The binder covers a mostly helical surface of 4a-hydroxytetrahydrobiopterin dehydratase from Gammaproteobacteria, where leucines, an alanine and a tryptophan form a nonpolar patch bordered by a tyrosine, small polar side chains and lysines. Nothing here is measured: the structures and outcomes are all computational predictions.

The target sequence is: MSKLNDDLSKKKCQPCEGGLDPMTYDEAKHLLSKLSNGWILSQDGKKIYKDYKTKNYYEITSLINLVIWLSNKEDHHPEINFSYNTARITYFTYAINGLSENDFICASKIDLATKI

The starting minibinder, 87 residues long, is: SKQERETLKSLILASKLKLNLIKASPQFSYDDLADFIKFLFRNNMGVEVEATVSKKGELKVSTKSGGMKSIVKEFKEEVQELIKKFQ

Here is the predicted structure of the unmutated complex.
């Protein structure tokens, strides 16, 4: 059974129905600790985000293409803000007005793709 | 064009990110890479390509769009080299 950061990345996002409670701040901090450095939990505990800076535009668009593909694959979509050589990827689950496990699953897969 | 070459670099690098996923997790496979390549060309260049990656990592990418054949060939060559480095 899994006890490492790799366990999040092996999961698949599941539909998140409205009416469920979002993660508590403490639950979110626990899962945040399993992600790469640079993922930040928002002050209100409802979002996680990570900033990327690259040397050029094609490196930023390559990241964006991967994230878009992953979002379609998992049927769970982040907010993406980017400019020439920067991007912010933000996960938030609108159906529950807060964080779900899906947000962390997707973040962990981006971490795997951008490792090394 | 200059724009097309920058886009090509982006698609090659995006393919490397996808290979990192395949290396790191068994839920991702070379079939996922082939699907990703089709996605990349459709969404970034408006070109439909045929793409397969064999279990041994042999990449095949082709297009019927005559104006795009040299770009698709360069993409295939660069990504094939990336796949070899992963093996």
């Amino acid at each position: 059974m899994s006890k490492l950061n790799d366990d999040l990345s092996k999961k698949k996002c599941q539909p998140c129905e409205g009416g469920l409670d979002p993660m508590t701040y403490d639950e979110a901090k626990h899962l945040l600790s399993k992600l790469s450095n640079g993922w930040i939990l928002s002050q209100d505990g409802k979002k996680i985000y990570k900033d990327y800076k690259t040397k050029n535009y094609y490196e930023i668009t390559s990241l964006i293409n991967l994230v878009i593909w992953l979002s379609n694959k998992e049927d769970h979509h982040p907010e993406i803000n980017f400019s020439y050589n920067t991007a912010r990827i933000t996960y938030f689950t609108y159906a529950i007005n807060g964080l779900s496990e899906n947000d962390f699953i997707c973040a962990s897969k981006i971490d795997l793709a951008t490792k090394i | 064009s200059k724009q097309e070459r920058e886009t090509l670099k982006s698609l090659i690098l995006a393919s490397k990110l996808k290979l990192n996923l395949i290396k790191a997790s068994p839920q991702f496979s070379y079939d996922d890479l082939a699907d990703f390549i089709k996605f990349l060309f459709r969404n970034n260049m408006g070109v439909e390509v045929e793409a397969t990656v064999s279990k041994k990592g042999e990449l095949k990418v082709s297009t019927k769009s005559g104006g795009m054949k040299s770009i698709v060939k360069e993409f295939k060559e660069e990504v094939q080299e990336l796949i070899k480095k992963f093996q």

The binder meets this surface with its first two helices and the loop between them. Each candidate carries a pair of binder mutations and is compared with its parent, the best design so far.

What happens with A to T at position 14 and S to G at position 25? The candidate greatly underperforms in silico. The parent's A14, in the first helix, rests against target S62, while its loop residue S25 only grazes the surface. No reliable complex emerges, perhaps because threonine crowds a close fit or glycine loosens the loop.

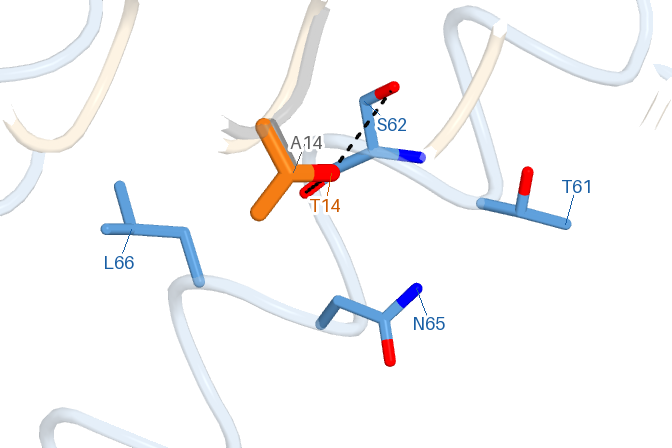
A to T at position 14 is shown near target S62, N65 and L66, with the old side chain gray, the new one orange and target residues blue. Each close-up shows one of several predicted models, with close polar atoms joined by dashes; the description keeps to bonds found in a majority of the models.

How about Q to L at position 27 with V to A at position 47? This pair underperforms badly in silico. Binder Q27 hydrogen-bonds to target K109 and the backbone of S9 and K10, which a leucine side chain cannot do. Binder V47, in another loop, has no lasting target contact. The candidate cannot be placed with confidence.

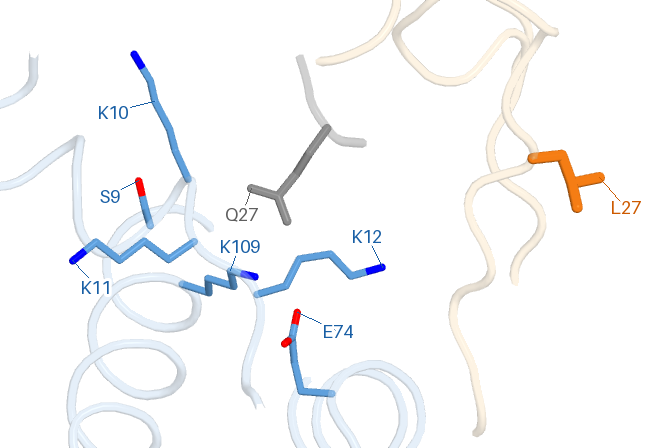
Q to L at position 27 is overlaid on the parent's pose, near target S9, K10 and K109.

What follows from E to V at position 6 and L to W at position 21? In silico, the candidate underperforms by a wide margin. In the first helix, binder E6 skims target Y58, and binder L21 nestles among target K109, L112 and A113. Tryptophan may disturb that fit, but there is no dependable pose to inspect.

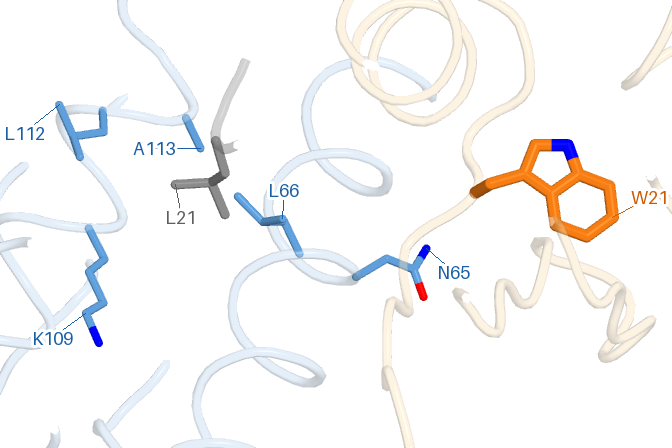
L to W at position 21 is overlaid on the parent's pose, beside target K109, L112 and A113.

How does the binder respond to L to R at position 13 and A to V at position 14? It heavily underperforms in silico. The parent's L13 lies against target Y58, E59 and S62, and its A14 also meets that serine. Placement becomes uncertain, possibly because larger side chains hold the helix away.

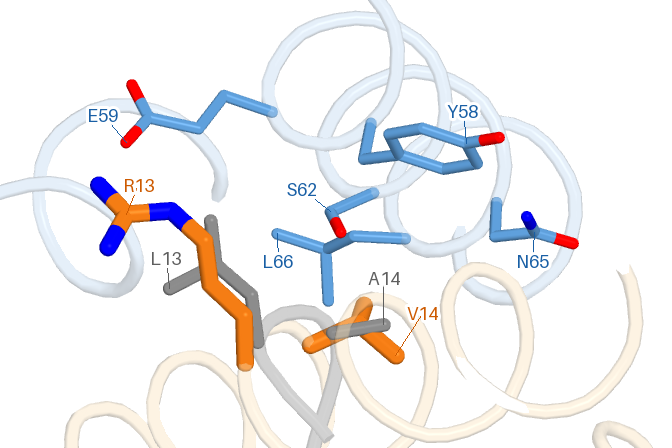
L to R at position 13 and A to V at position 14 appear with target Y58, E59 and S62.

What of L to W at position 17 with F to M at position 36? Together they underperform severely in silico. Binder L17 touches target L66 and A113, while binder F36, from the second helix, covers target N65, L66 and W69. Reshaping both may spoil the nonpolar packing, and no convincing complex is predicted.

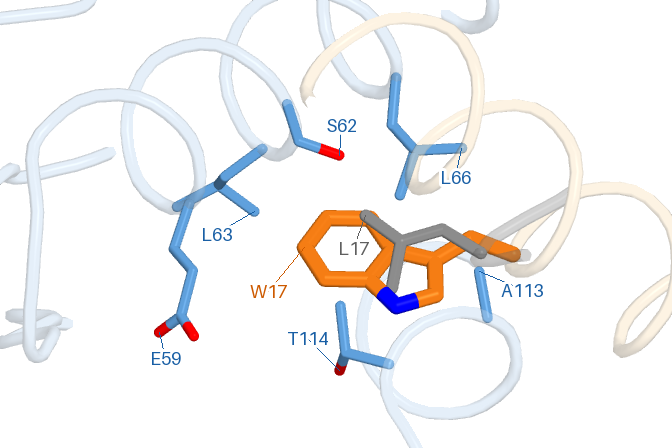
L to W at position 17 is shown among target S62, L66 and A113.

Where do L to N at position 13 and S to N at position 25 lead? This candidate outperforms in silico and becomes the parent. Binder N13 gives up target E59 but keeps Y58 and adds a hydrogen bond to S62. That serine also gains bonds to the backbone of binder S10 and A14, and contact with binder L17. In the loop, binder N25 bonds to the backbone of target S9. Both amides appear to suit their polar surroundings, though their contributions cannot be separated.

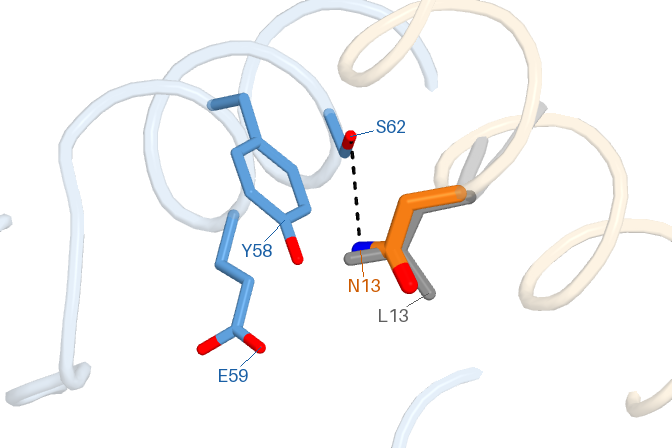
L to N at position 13 is shown beside target Y58, E59 and S62.

What comes of N to Y at position 13 and F to I at position 36? The result greatly underperforms the new parent in silico. The mutations remove the amide bonded to target S62 and the ring lying against target L66 and W69. Either loss could explain why the pose becomes unreliable.

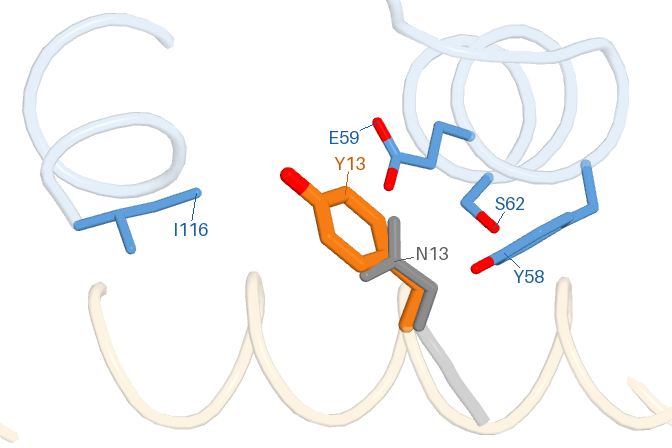
N to Y at position 13 appears with target Y58, E59 and S62.

How do N to F at position 20 and N to Y at position 25 fare? They underperform sharply in silico. Binder N20 and N25 hydrogen-bond to the target backbone at A113 and S9, respectively. Bulky rings are probably poor substitutes for these amides, and the candidate finds no trustworthy placement.

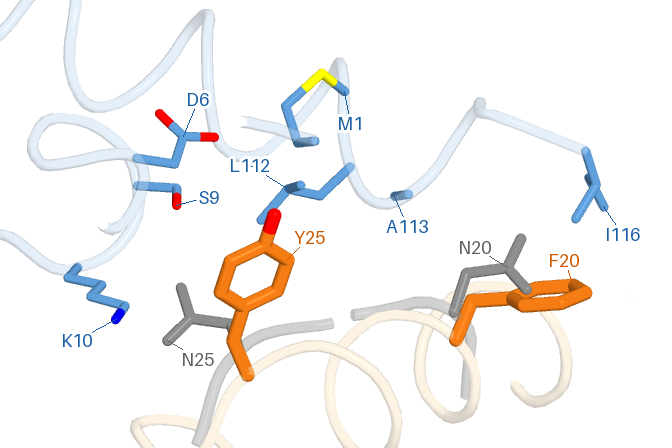
N to F at position 20 and N to Y at position 25 appear near target S9, K10, L112 and A113.

What if E to M at position 6 accompanies Q to L at position 27? In silico, this strongly underperforms. Binder M6 gains packing against target Y58, and binder L27 leans on target K10, but the glutamine's hydrogen bonds to target K10 and K109 disappear. The added packing seems a poor trade for those polar links.

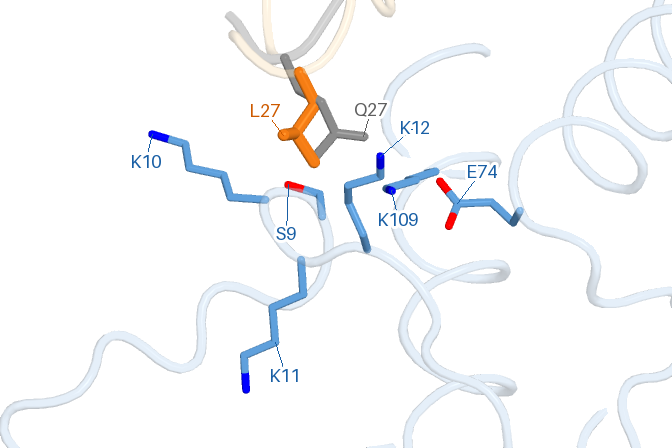
Q to L at position 27 is shown near target K10, K12 and K109.

What is the effect of S to W at position 10 and N to T at position 44? The candidate underperforms drastically in silico. Binder S10 hydrogen-bonds to target Y58, T61 and S62, and binder N44 to target N65. No clear pose remains; tryptophan may overfill the serine's space, and threonine may fall short of its partner.

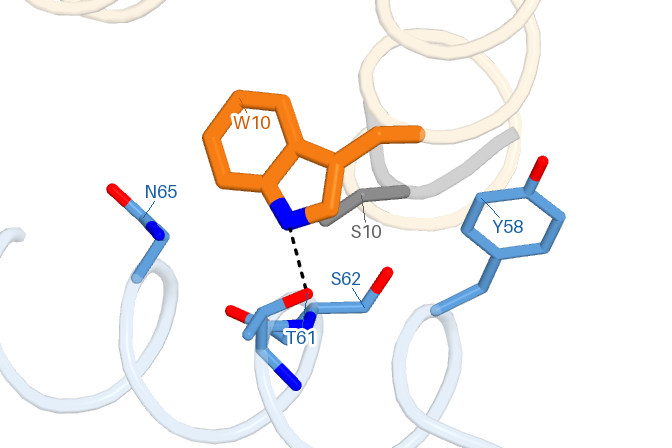
S to W at position 10 appears with target Y58, T61 and S62.

And A to V at position 14 with L to I at position 40? These mutations greatly underperform in silico. Binder A14 sits against target S62, and binder L40 against target N65. Both replacements branch next to the backbone, which helices tend to disfavor, and this may be why the complex is no longer reliably predicted.

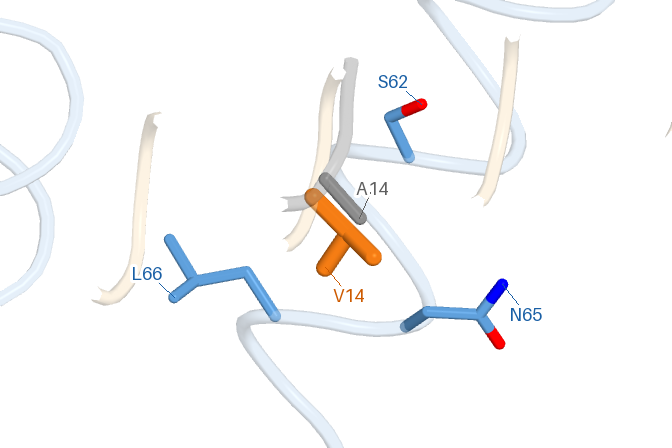
A to V at position 14 is shown beside target S62, N65 and L66.

What do N to L at position 13 and N to D at position 25 bring? The pair underperforms by a large margin in silico. Restoring leucine recovers contact with target E59, but target S62 loses its hydrogen bonds to position 13 and to the backbone of binder S10 and A14. Binder D25, lacking an amide donor, drops the bond to target S9.

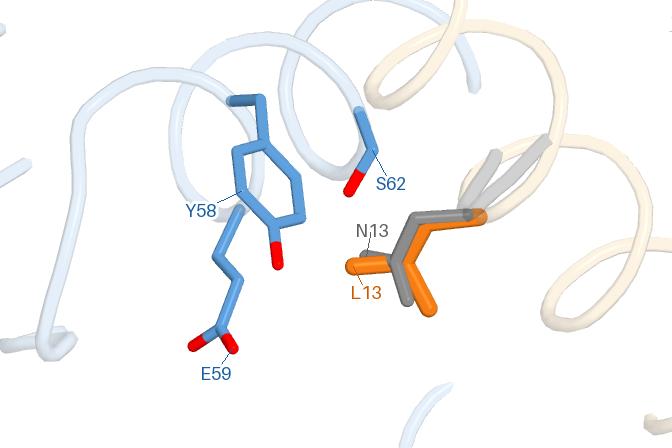
N to L at position 13 appears beside target Y58, E59 and S62.

How does K to I at position 18 work with N to Y at position 44? The candidate roughly matches the parent in silico and is not kept. Binder I18 retains target W69 but loses L66, while binder Y44 bonds to target T61 as well as N65. Binder F28 gains target L70 and K73, and binder S10 loses its bond to the backbone of target S62. The gains and losses may cancel.

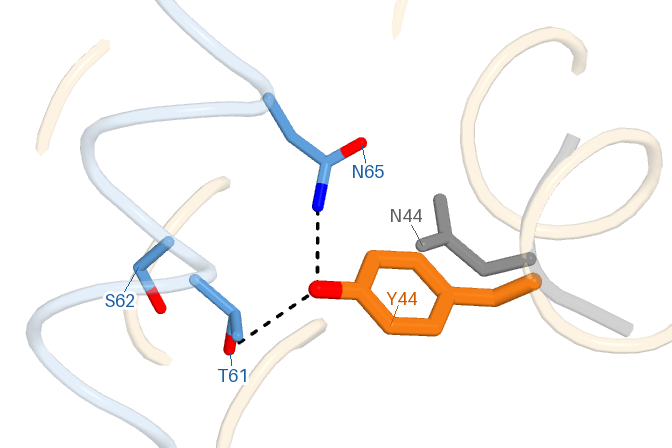
N to Y at position 44 is shown with target T61, S62 and N65.

What about Q to F at position 27 and F to I at position 28? This candidate underperforms in silico. Binder F27 touches target K10 without the glutamine's hydrogen bonds, and binder I28 no longer holds target W69 or K109. Binder K18 and D32 also lose that tryptophan, and binder D35 exchanges a hydrogen bond to it for packing, suggesting that the loop helps position its neighbors.

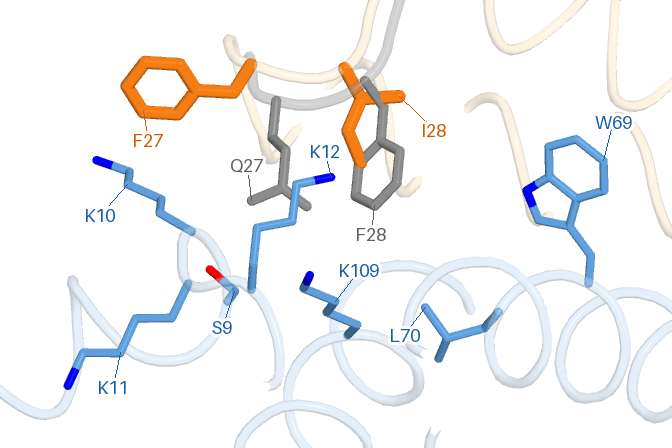
Q to F at position 27 and F to I at position 28 appear near target K10, W69 and K109.

What results from E to K at position 6 and N to D at position 13? In silico, the design underperforms badly. Position 6 still only brushes target Y58, but binder D13 slips almost out of contact, and target S62 loses its bonds to that position and binder A14. Repulsion between the aspartate and target E59 is a plausible cause.

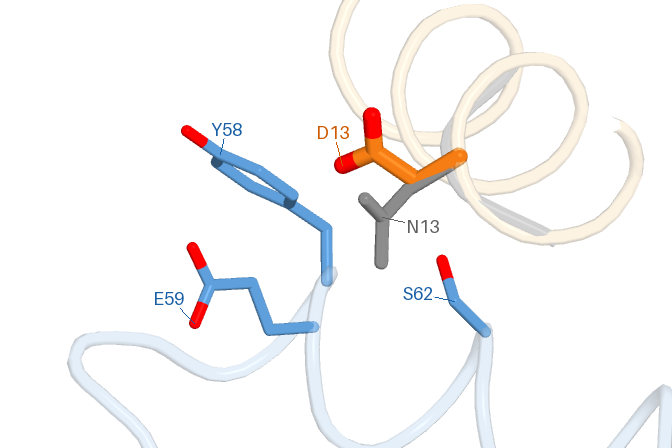
N to D at position 13 is shown with target Y58, E59 and S62.

How do K to M at position 18 and N to Q at position 20 compare with the parent? They greatly outperform it in silico, and both are carried forward. Binder M18 keeps target L66 and W69 without bringing a charge to that nonpolar patch. The longer Q20 of the binder preserves the bond to the backbone of target A113 and also reaches K115. Either could drive the gain. Binder F28 adds target L70 and K73, though the same contacts earlier came without a net benefit.

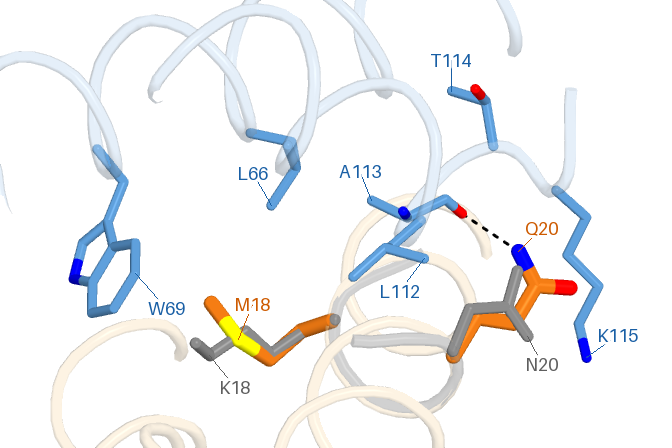
K to M at position 18 and N to Q at position 20 appear with target L66, W69, A113 and K115.

What happens with S to A at position 10 and L to I at position 17? The candidate heavily underperforms its new parent in silico. Alanine keeps a backbone bond to target S62 but loses the hydroxyl's bonds to Y58, T61 and S62. Binder I17 retains the leucine's partners, although binder L21 loses target K109. The missing hydroxyl is a likely, but unisolated, cause.

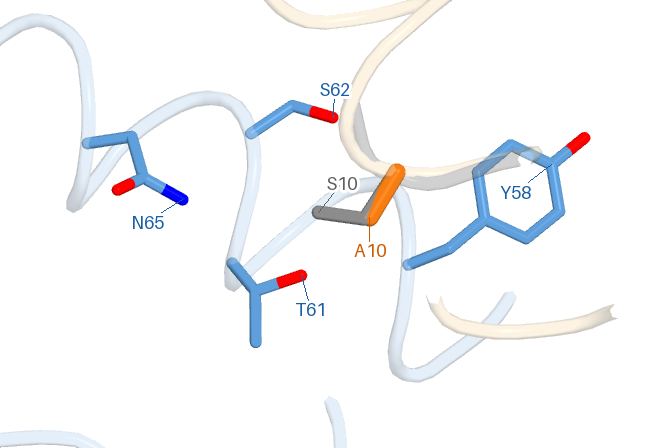
S to A at position 10 is shown beside target Y58, T61 and S62.

Where do D to N at position 35 and F to E at position 36 leave the design? It underperforms severely in silico. The parent's D35 hydrogen-bonds to target W69, and its F36 covers target N65, L66 and W69. Burying a glutamate there is probably costly, and no credible pose emerges.

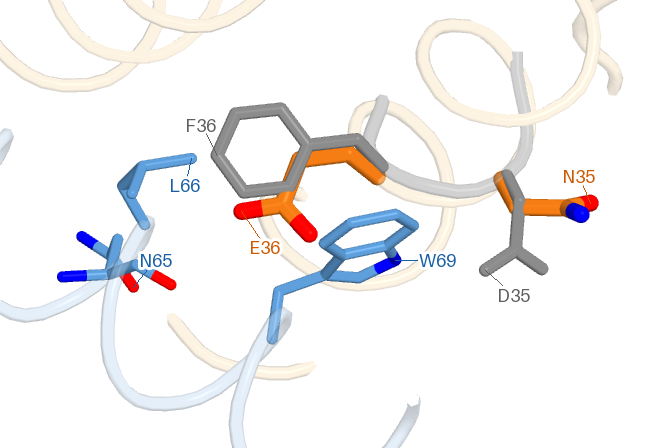
D to N at position 35 and F to E at position 36 are overlaid on the parent's pose, near target N65, L66 and W69.

How does N to Y at position 13 combine with L to W at position 21? The combination strongly underperforms in silico. Binder W21 adds target L66, W69 and L70 and bonds to the backbone of K109. However, binder F28 loses target L70 and K73, and binder Y13 lacks the bond to target S62. A large side chain may gain contacts at its neighbors' expense.

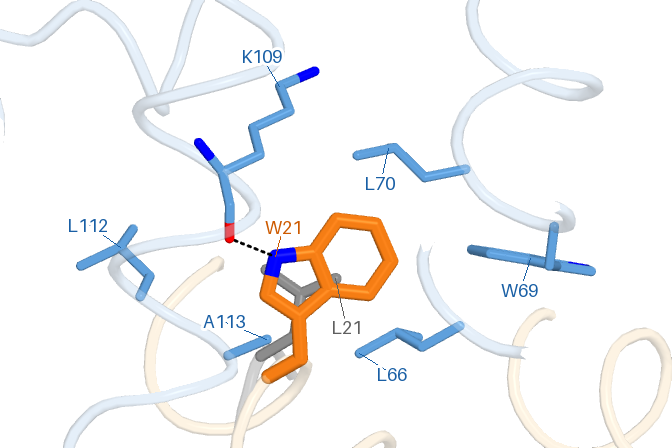
L to W at position 21 appears among target L66, W69, L70 and K109.

The best design overall carries L to N at position 13, K to M at position 18, N to Q at position 20 and S to N at position 25. It greatly outperforms the starting design in silico, with a confidently predicted interface.

Its sequence is: SKQERETLKSLINASKLMLQLIKANPQFSYDDLADFIKFLFRNNMGVEVEATVSKKGELKVSTKSGGMKSIVKEFKEEVQELIKKFQ

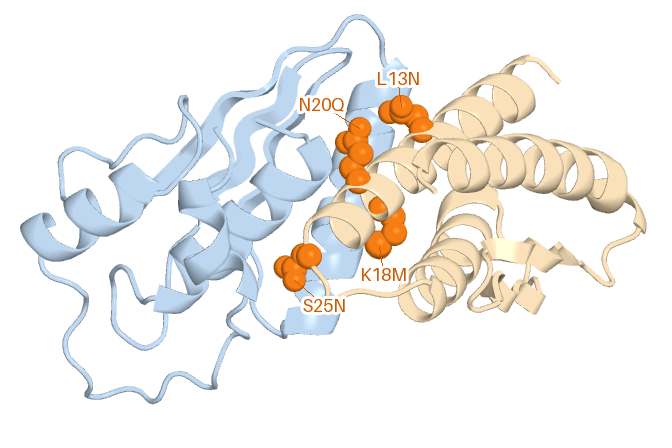
The final complex shows the target in pale blue and the binder in pale orange, with side chains that differ from the start as orange spheres.

Around target Y58, T61 and S62, the predictions favor a close-fitting helix with compact side chains: a hydroxyl at binder position 10, a neutral amide at 13 and alanine at 14. Over the patch formed by target L66, W69, L112 and A113, they favor binder leucines at 17 and 21, methionine at 18 and phenylalanines at 28 and 36. At the rim, they favor amides at binder positions 20, 25 and 27, which hydrogen-bond to the target backbone.

Because the mutations come in pairs, these preferences remain inferences. The predictions argue against adding bulk near target S62, placing tryptophan at binder position 17 or 21, introducing negative charge at 13, 25 or 36, and trading the rim's hydrogen bonds for nonpolar contact.